An alanine-rich helical surface gives a binder little to hold: mostly methyl groups and backbone, with few long side chains to pair with. That is the problem at this site on 2'-5' RNA ligase, and the binder is a 113-residue nanobody. All structures here are modeled, so every effect on binding is a prediction rather than a measurement.

Target sequence: MGEDGEPAEAAGESTDAAPAHPFVAVAFVDPTGIGQRFGKRHWPLHVTLLRFDTAPAAAHAAVAGAVAASGAALPLRVRIGADADFGYRGRVRVSLVEPDAGLQVLHDRLREAVAAVGGRIHSPQHTGHGFRPHVSVQGERRVHTGQVVTLATVALVDMAPDGDTDWRVPLEAWP

Starting nanobody: QVQLQESGGGLVQPGGSLRLSCAASGTVTISNAMGWYRQAPGKERELVASILSGDVTHYAESVEGRFTISRDNVKNTLYLQMNSLKPEDTAMYYCRDIFSESWGQGTQVTVSS

Here is the predicted structure of the unmutated complex.
């Protein structure tokens, strides 16, 4: 009981040894339920805010903190702009989101929070000033130029539930 | 006017301990995501420790196991307990809301024999 409480071993073991795990923070355009898994090629329409690796508990704390620090950012009403082709050899058709200060703040707070918990941000050249929010076309489903979309929540999505990278699971959403 | 006030720095021998305090005043609270940062001469400022929602903490590798971040929301005060201090821990130490753009004056920690 008391003998094994806080010895020197606790000092060396106080760090979370859990391996880094892949996550993404998104704002869903399509309504999407917490715990509702979907295939990696069958995403509901969404805006990707930040892709990162962290220890699992750190991911929840980071996104919660970023949303809380974003103040009045949510809900956001954003306008869909031009089409573009992203990804390897331009093979991913997307609709760009027109510049929005609130969306930029939300993205920036997410970057800061993930960094503060030792997370690794994917594709850092596309974050910060390089952030290009967009909605990828999903089969025949898409958003259209001029459309106004309401982004009401940020969701934390597990990119490899139970170690399986073929699936995705929304774990929590804020507010 | 919003301020965070760092204190508790000083001169200490290697192997010694210090506890830094960060008192918030005005409308600022330490219940948000808070961090301790340090800057040694000629080096970039670096995050040393952070504490986020649910008291989830993170430490830079160089201080892991030696430093402990904590907070007292009643006293509106953030702490950094620094044990087993080394000369490379010599730096100006700052606390801040990790989302703030502003920095306080900091408190100097000097580890020297």
């Amino acid at each position: 009981m008391g003998e094994d409480g806080e010895p020197a071993e606790a000092a060396g073991e106080s760090t979370d040894a859990a391996p880094a795990h892949p996550f993404v923070a998104v704002a869903f355009v399509d309504p999407t339920g917490i715990g509702q898994r979907f295939g990696k090629r069958h995403w509901p329409l969404h805006v990707t805010l930040l892709r990162f690796d962290t220890a699992p508990a750190a991911a929840h704390a980071a996104v919660a903190g970023a949303v809380a620090a974003s103040g009045a950012a949510l809900p956001l009403r954003v306008r869909i702009g031009a089409d573009a082709d992203f990804g390897y050899r331009g093979r991913v058709r997307v609709s760009l989101v027109e510049p929005d200060a609130g969306l930029q703040v939300l993205h920036d707070r997410l970057r800061e929070a993930v960094a503060a918990v030792g997370g690794r941000i994917h594709s850092p050249q596309h974050t910060g000033h390089g952030f290009r929010p967009h909605v990828s076309v999903q089969g025949e489903r898409r958003v259209h130029t001029g459309q106004v979309v309401t982004l009401a929540t940020v969701a934390l999505v597990d990119m490899a539930p139970d170690g399986d990278t073929d699936w995705r699971v929304p774990l929590e959403a804020w507010p | 006017q919003v301020q965070l006030q760092e204190s508790g720095g000083g001169l200490v021998q290697p192997g010694g301990s210090l506890r830094l305090s960060c008192a918030a005043s005005g409308t600022v609270t330490i219940s948000n995501a808070m961090g301790w940062y340090r800057q040694a001469p000629g080096k970039e400022r670096e995050l040393v420790a952070s504490i986020l929602s649910g008291d989830v903490t993170h430490y830079a590798e160089s201080v892991e196991g030696r430093f402990t971040i904590s907070r007292d929301n009643v006293k509106n005060t953030l702490y950094l307990q620094m044990n087993s201090l080394k000369p490379e821990d010599t730096a100006m130490y700052y606390c801040r809301d990790i989302f703030s753009e502003s920095w306080g004056q900091g408190t100097q920690v000097t580890v020297s024999s």

Numbering is sequential along each chain, not by an antibody scheme. Each step is compared with the parent sequence, the best design up to that point.

The first step puts arginine in place of Ser50 and glycine in place of Val56, both in CDR2, and computed binding goes down sharply. In the parent sequence, Ser50 rests on target Ala116 and hydrogen bonds to its backbone, while Val56 covers target Ala58 and Ala61. The variant has no reliable pose. Arginine may crowd a close contact, and glycine gives up nonpolar surface.

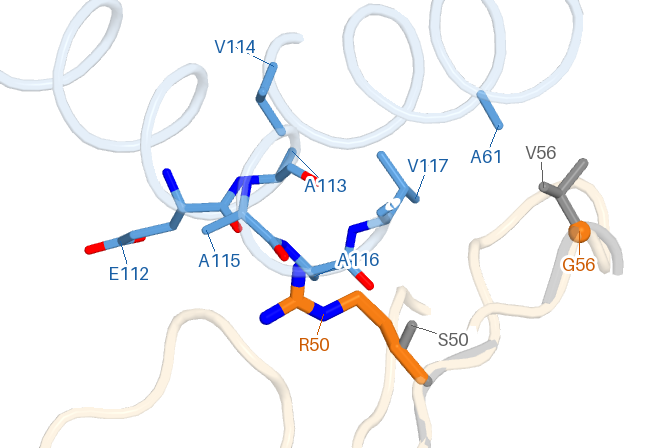
Arginine in place of Ser50 and glycine in place of Val56 on the parent pose, with old side chains gray, new ones orange and target residues, including Ala61 and Ala116, blue. Here and below, any dashes link polar atoms that lie close in one sampled model; the text goes by what most predictions agree on, which may be fewer bonds.

Phenylalanine in place of Val56 with tyrosine in place of His58 is predicted to be very damaging. His58, also in CDR2, lies against target Ala116, Val117 and Gly118 at a helix end, and hydrogen bonds to the Val117 backbone. The variant cannot be placed with confidence; the larger rings may not fit, and tyrosine may be unable to reproduce that bond.

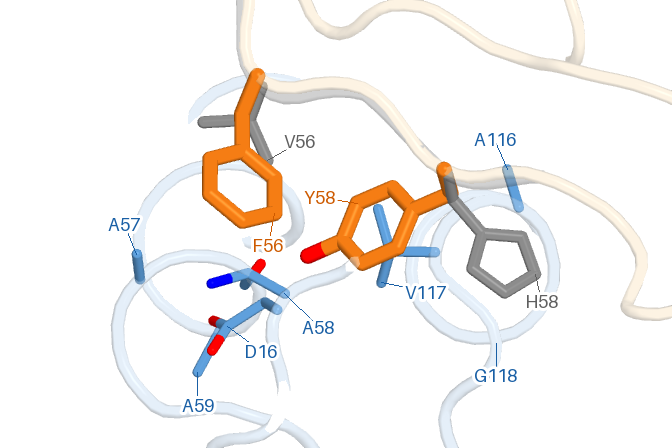
Phenylalanine in place of Val56 and tyrosine in place of His58 on the parent pose, with target Ala58 and Val117.

With asparagine in place of Ser53 and serine in place of Val56, predicted affinity falls steeply. Ser53 of CDR2 only grazes target Ala61, so it has little contact to lose. No dependable pose emerges, but a hydroxyl at 56 plausibly suits the target's alanine methyls less well than valine does.

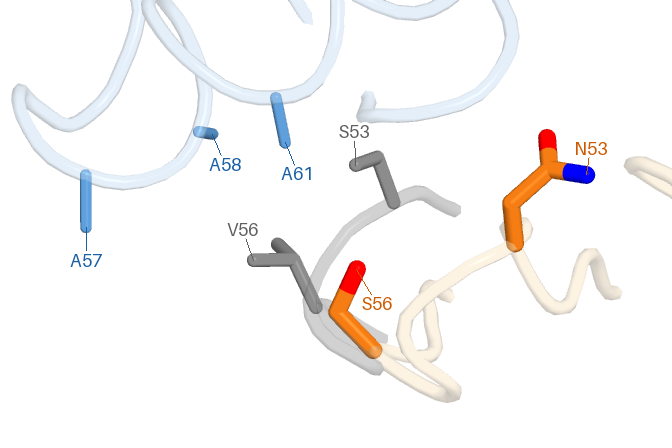
Asparagine in place of Ser53 and serine in place of Val56, with target Ala57, Ala58 and Ala61.

In CDR3, valine in place of Ile98 with tryptophan in place of Phe99 is computed to be strongly unfavorable. Ile98 touches target Ala116, and Phe99 spans two target helices, meeting Gly65, Ala66 and Ala69 on one and Arg109, Glu112 and Ala113 on the other. The new contacts are uncertain. Both edits stay hydrophobic, which suggests that shape matters here.

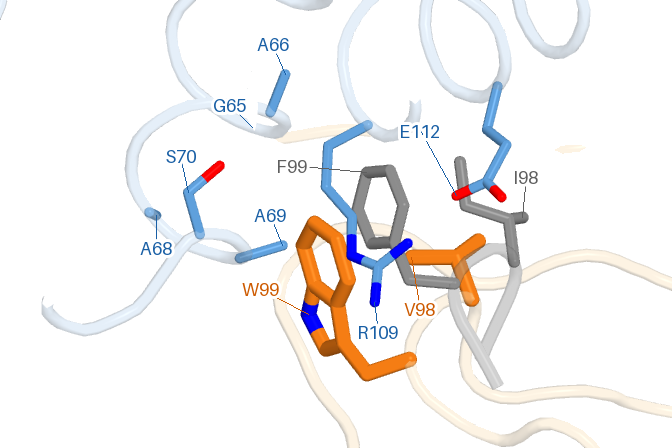
Valine in place of Ile98 and tryptophan in place of Phe99 on the parent pose, with target Gly65, Ala69 and Arg109.

Phenylalanine in place of Ser53 with asparagine in place of Tyr59, both in CDR2, is predicted to be beneficial. Phe53 packs against target Ala64, and the backbone of Asn59 hydrogen bonds to target Asp16, where tyrosine has no lasting contact. The pose also shifts and engages the target's acidic N-terminal loop: binder Arg19 forms a salt bridge with Glu9, binder Asp55 pairs backbone to backbone with Glu13, and binder Val56 reaches Thr15. The gain may come from the ring, the loop contacts or both, so neither edit takes sole credit. Both enter the parent sequence.

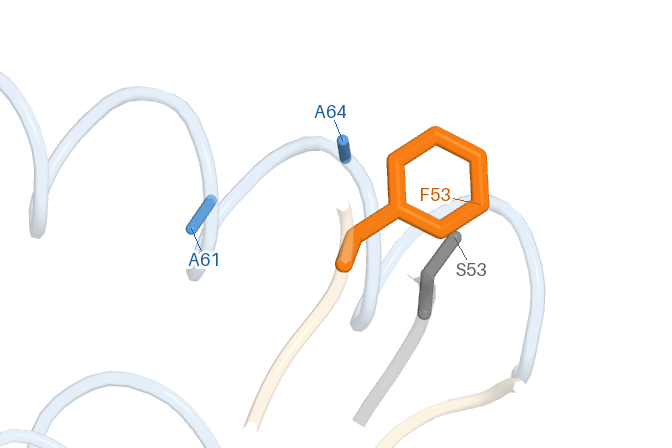
Phenylalanine in place of Ser53, with target Ala61 and Ala64.

Next come glutamine in place of Val56 and aspartate in place of Asn59, and computed binding goes far down. Val56 now sits against target Thr15 and Ala61, where a longer, polar side chain may fit badly. Aspartate would bring a negative charge near target Asp16, though without a trustworthy pose that repulsion is only an inference.

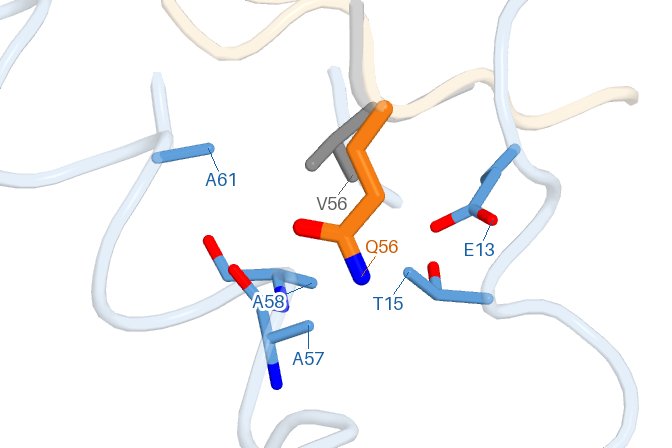
Glutamine in place of Val56 on the parent pose, with target Thr15 and Ala61.

Tryptophan in place of Ser50 with threonine in place of Asp55 is predicted to be highly deleterious. The parent residues hydrogen bond to the target backbone at Ala116 and Glu13, respectively, and the variant finds no convincing pose. Like arginine earlier, tryptophan probably needs more room than position 50 offers. Threonine could still pair through its backbone, but its branching may distort CDR2.

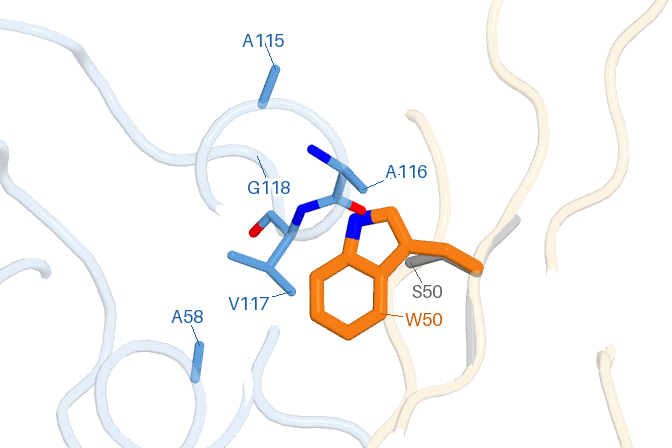
Tryptophan in place of Ser50 on the parent pose, with target Ala115, Ala116 and Val117.

With threonine in place of Leu52 and isoleucine in place of Phe99, predicted affinity falls a long way. Leu52 of CDR2 covers a nonpolar target patch formed by Ala61, Ala62 and Val117. The variant's placement is unresolved, but threonine is shorter and more polar, and isoleucine lacks the flat face that Phe99 lays across the helices.

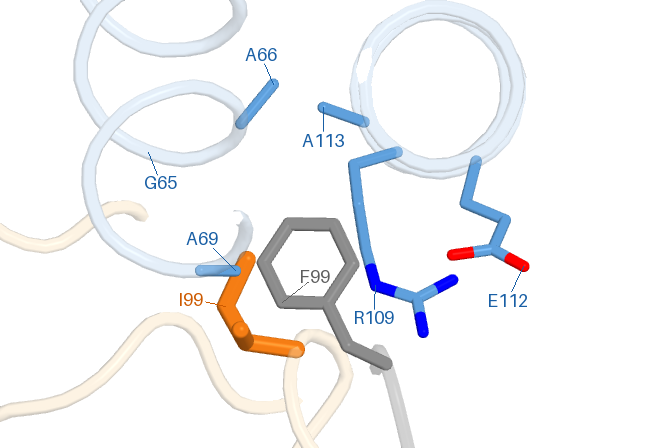
Isoleucine in place of Phe99 on the parent pose, with target Gly65, Ala66 and Ala113.

Leucine in place of Val56 with phenylalanine in place of Ile98 is computed to be very unfavorable. Val56 already reaches target Thr15 and Ala61, and Ile98 reaches target Ala116. No reliable contacts can be assigned to their replacements, whose extra bulk may hold the surfaces apart.

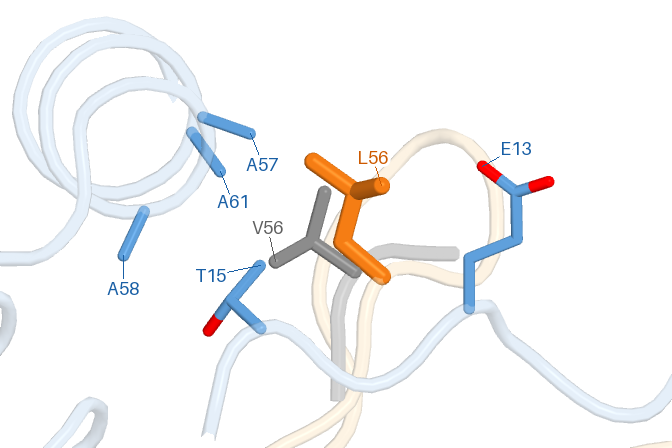
Leucine in place of Val56 on the parent pose, with target Thr15, Ala58 and Ala61.

Aspartate in place of His58 and histidine in place of Asn59 send computed binding sharply down. Both parent residues hydrogen bond to target Asp16, and His58 also leans on target Val117 and Gly118. The new pose is uncertain, but a carboxylate at 58 would be expected to repel that aspartate and cover less of the helix end.

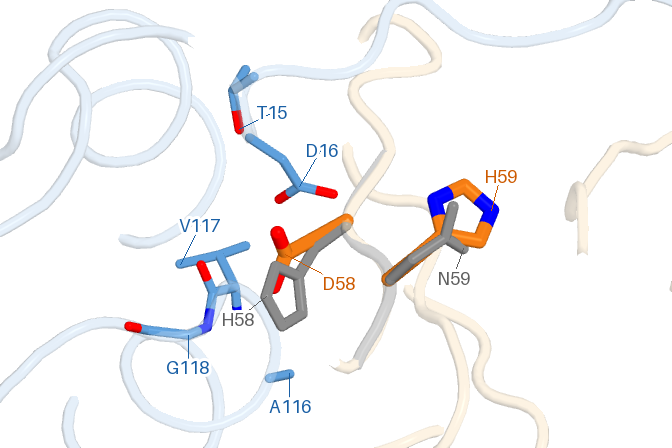
Aspartate in place of His58 and histidine in place of Asn59 on the parent pose, with target Asp16, Val117 and Gly118.

Arginine in place of Phe53 with proline in place of Glu101, in CDR3, is predicted to be advantageous. Arg53 keeps the packing against target Ala64, so that contact needs no aromatic ring, and Asn32 of CDR1 gains a hydrogen bond to the backbone of target Gly65. Position 101 has no steady contact before or after. Proline might stiffen CDR3, and the pair makes the binder less negative toward an acidic target, but these effects cannot be separated. Both edits carry forward.

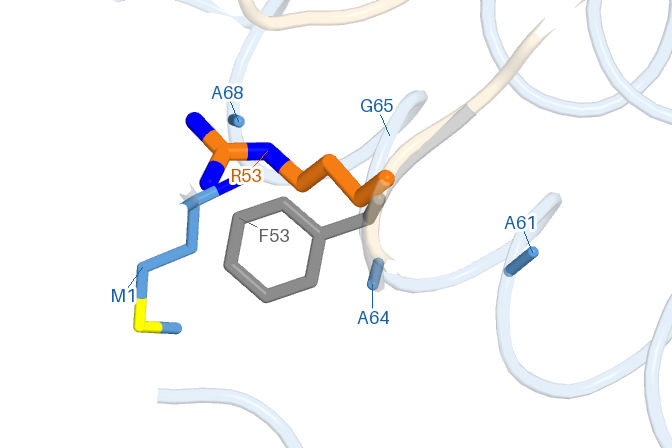
Arginine in place of Phe53, with target Ala61, Ala64 and Gly65.

Given lysine in place of Arg53 and phenylalanine in place of His58, predicted affinity falls markedly. Lysine keeps the charge but lets go of target Ala64, and the bond from binder Asn32 to target Gly65 disappears. Phe58 still rests on target Val117 and Gly118, but has no ring nitrogens to make histidine's hydrogen bonds to Asp16 and the Val117 backbone. Losses at either position could explain the result.

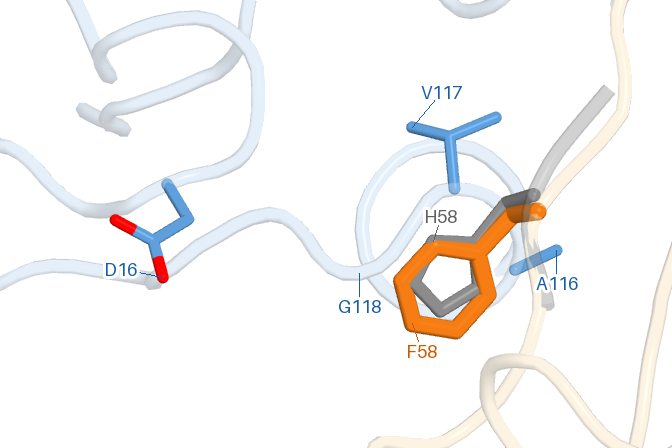
Phenylalanine in place of His58, with target Asp16, Val117 and Gly118.

Glycine in place of Asp55 with tyrosine in place of His58 is predicted to be severely damaging. Asp55 only brushes target Glu13 in this parent, and glycine makes no lasting contact. The nanobody adopts a different pose, with Tyr58 against target Ala116 and Val117 but without histidine's hydrogen bonds. This again suggests that a ring alone is not enough at 58, although glycine may also loosen CDR2.

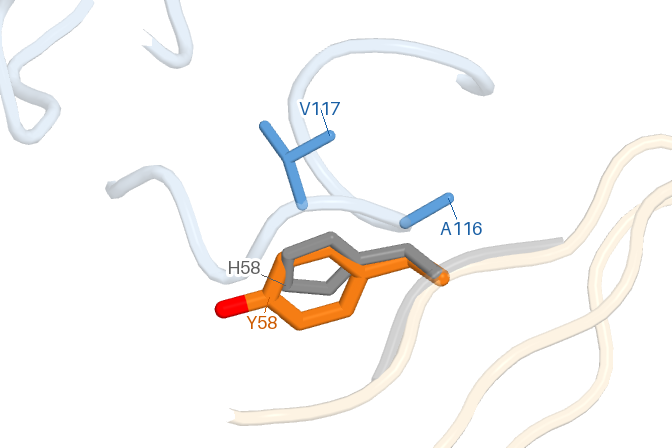
Tyrosine in place of His58, with the parent binder laid onto the new pose beside target Ala116 and Val117.

With proline in place of Arg53 and alanine in place of Ser100, in CDR3, computed binding goes up. Pro53 holds the contact with target Ala64 and extends it to Gly65. Its compact ring may suit this flat stretch of helix, and a positive charge appears unnecessary. Neither residue at 100 touches the target steadily, so contacts do not explain any share it has. Both edits join the parent sequence.

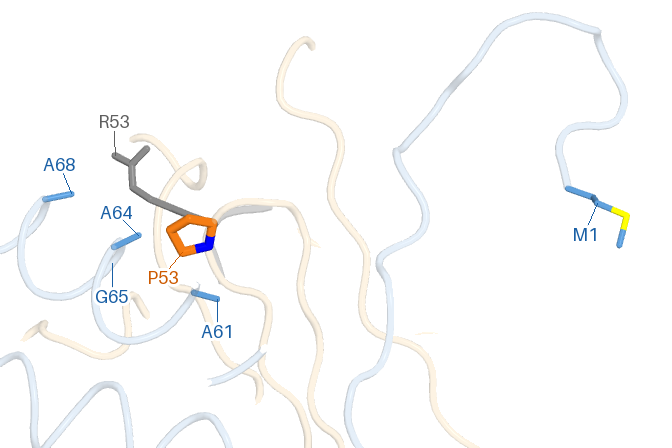
Proline in place of Arg53, with target Ala64, Gly65 and Ala68.

Tryptophan in place of Ile98 with valine in place of Phe99 is computed to be strongly unfavorable. Ile98 now lies on target Ala113 and Ala116, while Phe99 still bridges the helices. The variant cannot be positioned reliably. Valine is probably too short to span that gap, and tryptophan may crowd the neighboring alanines.

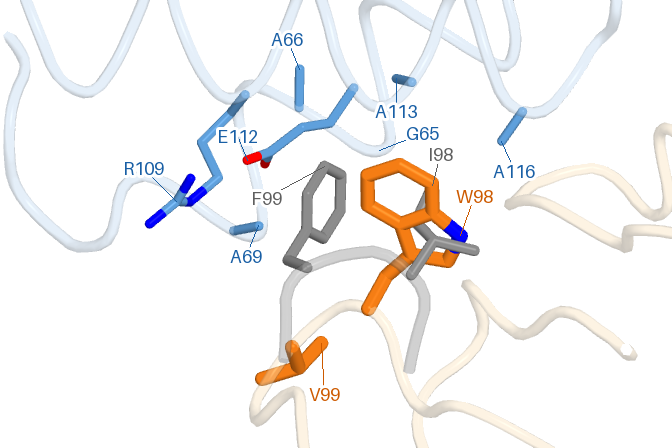
Tryptophan in place of Ile98 and valine in place of Phe99 on the parent pose, with target Gly65, Ala113 and Ala116.

The best design has proline in place of Ser53, asparagine in place of Tyr59, alanine in place of Ser100 and proline in place of Glu101. Its predicted binding is far better than that of the start, and its interface is modeled with confidence.

Final nanobody: QVQLQESGGGLVQPGGSLRLSCAASGTVTISNAMGWYRQAPGKERELVASILPGDVTHNAESVEGRFTISRDNVKNTLYLQMNSLKPEDTAMYYCRDIFAPSWGQGTQVTVSS

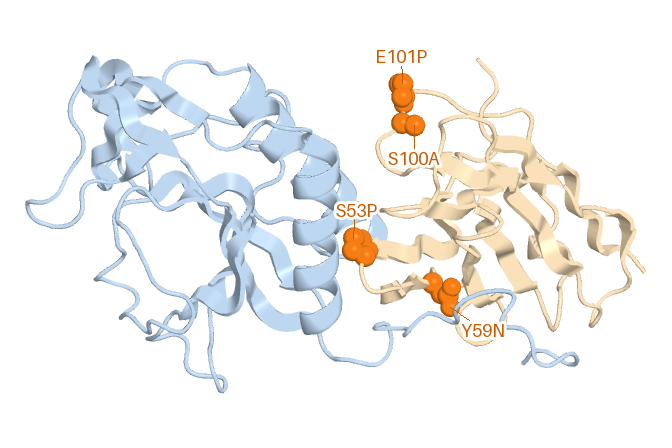
The whole final complex, with the target pale blue, the binder pale orange and side chains that differ from the start as orange spheres.

On the target's helices, the predictions favor closely fitted nonpolar side chains from the binder: Phe99 across both helices, Ile98 and framework Leu47 on Ala116, and Leu52 and Val56 around Ala61. They favor a small serine at 50 and a histidine at 58, each of which both packs and hydrogen bonds. Position 53 accepts varied chemistry, with phenylalanine, arginine and proline all reaching target Ala64, while binder Asn32 bonds to the adjacent Gly65.

Along the target's acidic loop, the favored contacts are largely polar. Binder Asp55, Thr57, Asn59 and Arg71 hydrogen bond through their backbones, and framework Arg19 and Ser70 hold target Glu9.

Because every step pairs two edits, the warnings for single positions are inferences. The predictions argue against bulk at 50, a short polar residue at 52, resizing 56, 98 or 99, giving up histidine's hydrogen bonds at 58, and placing a negative charge at 58 or 59, beside target Asp16.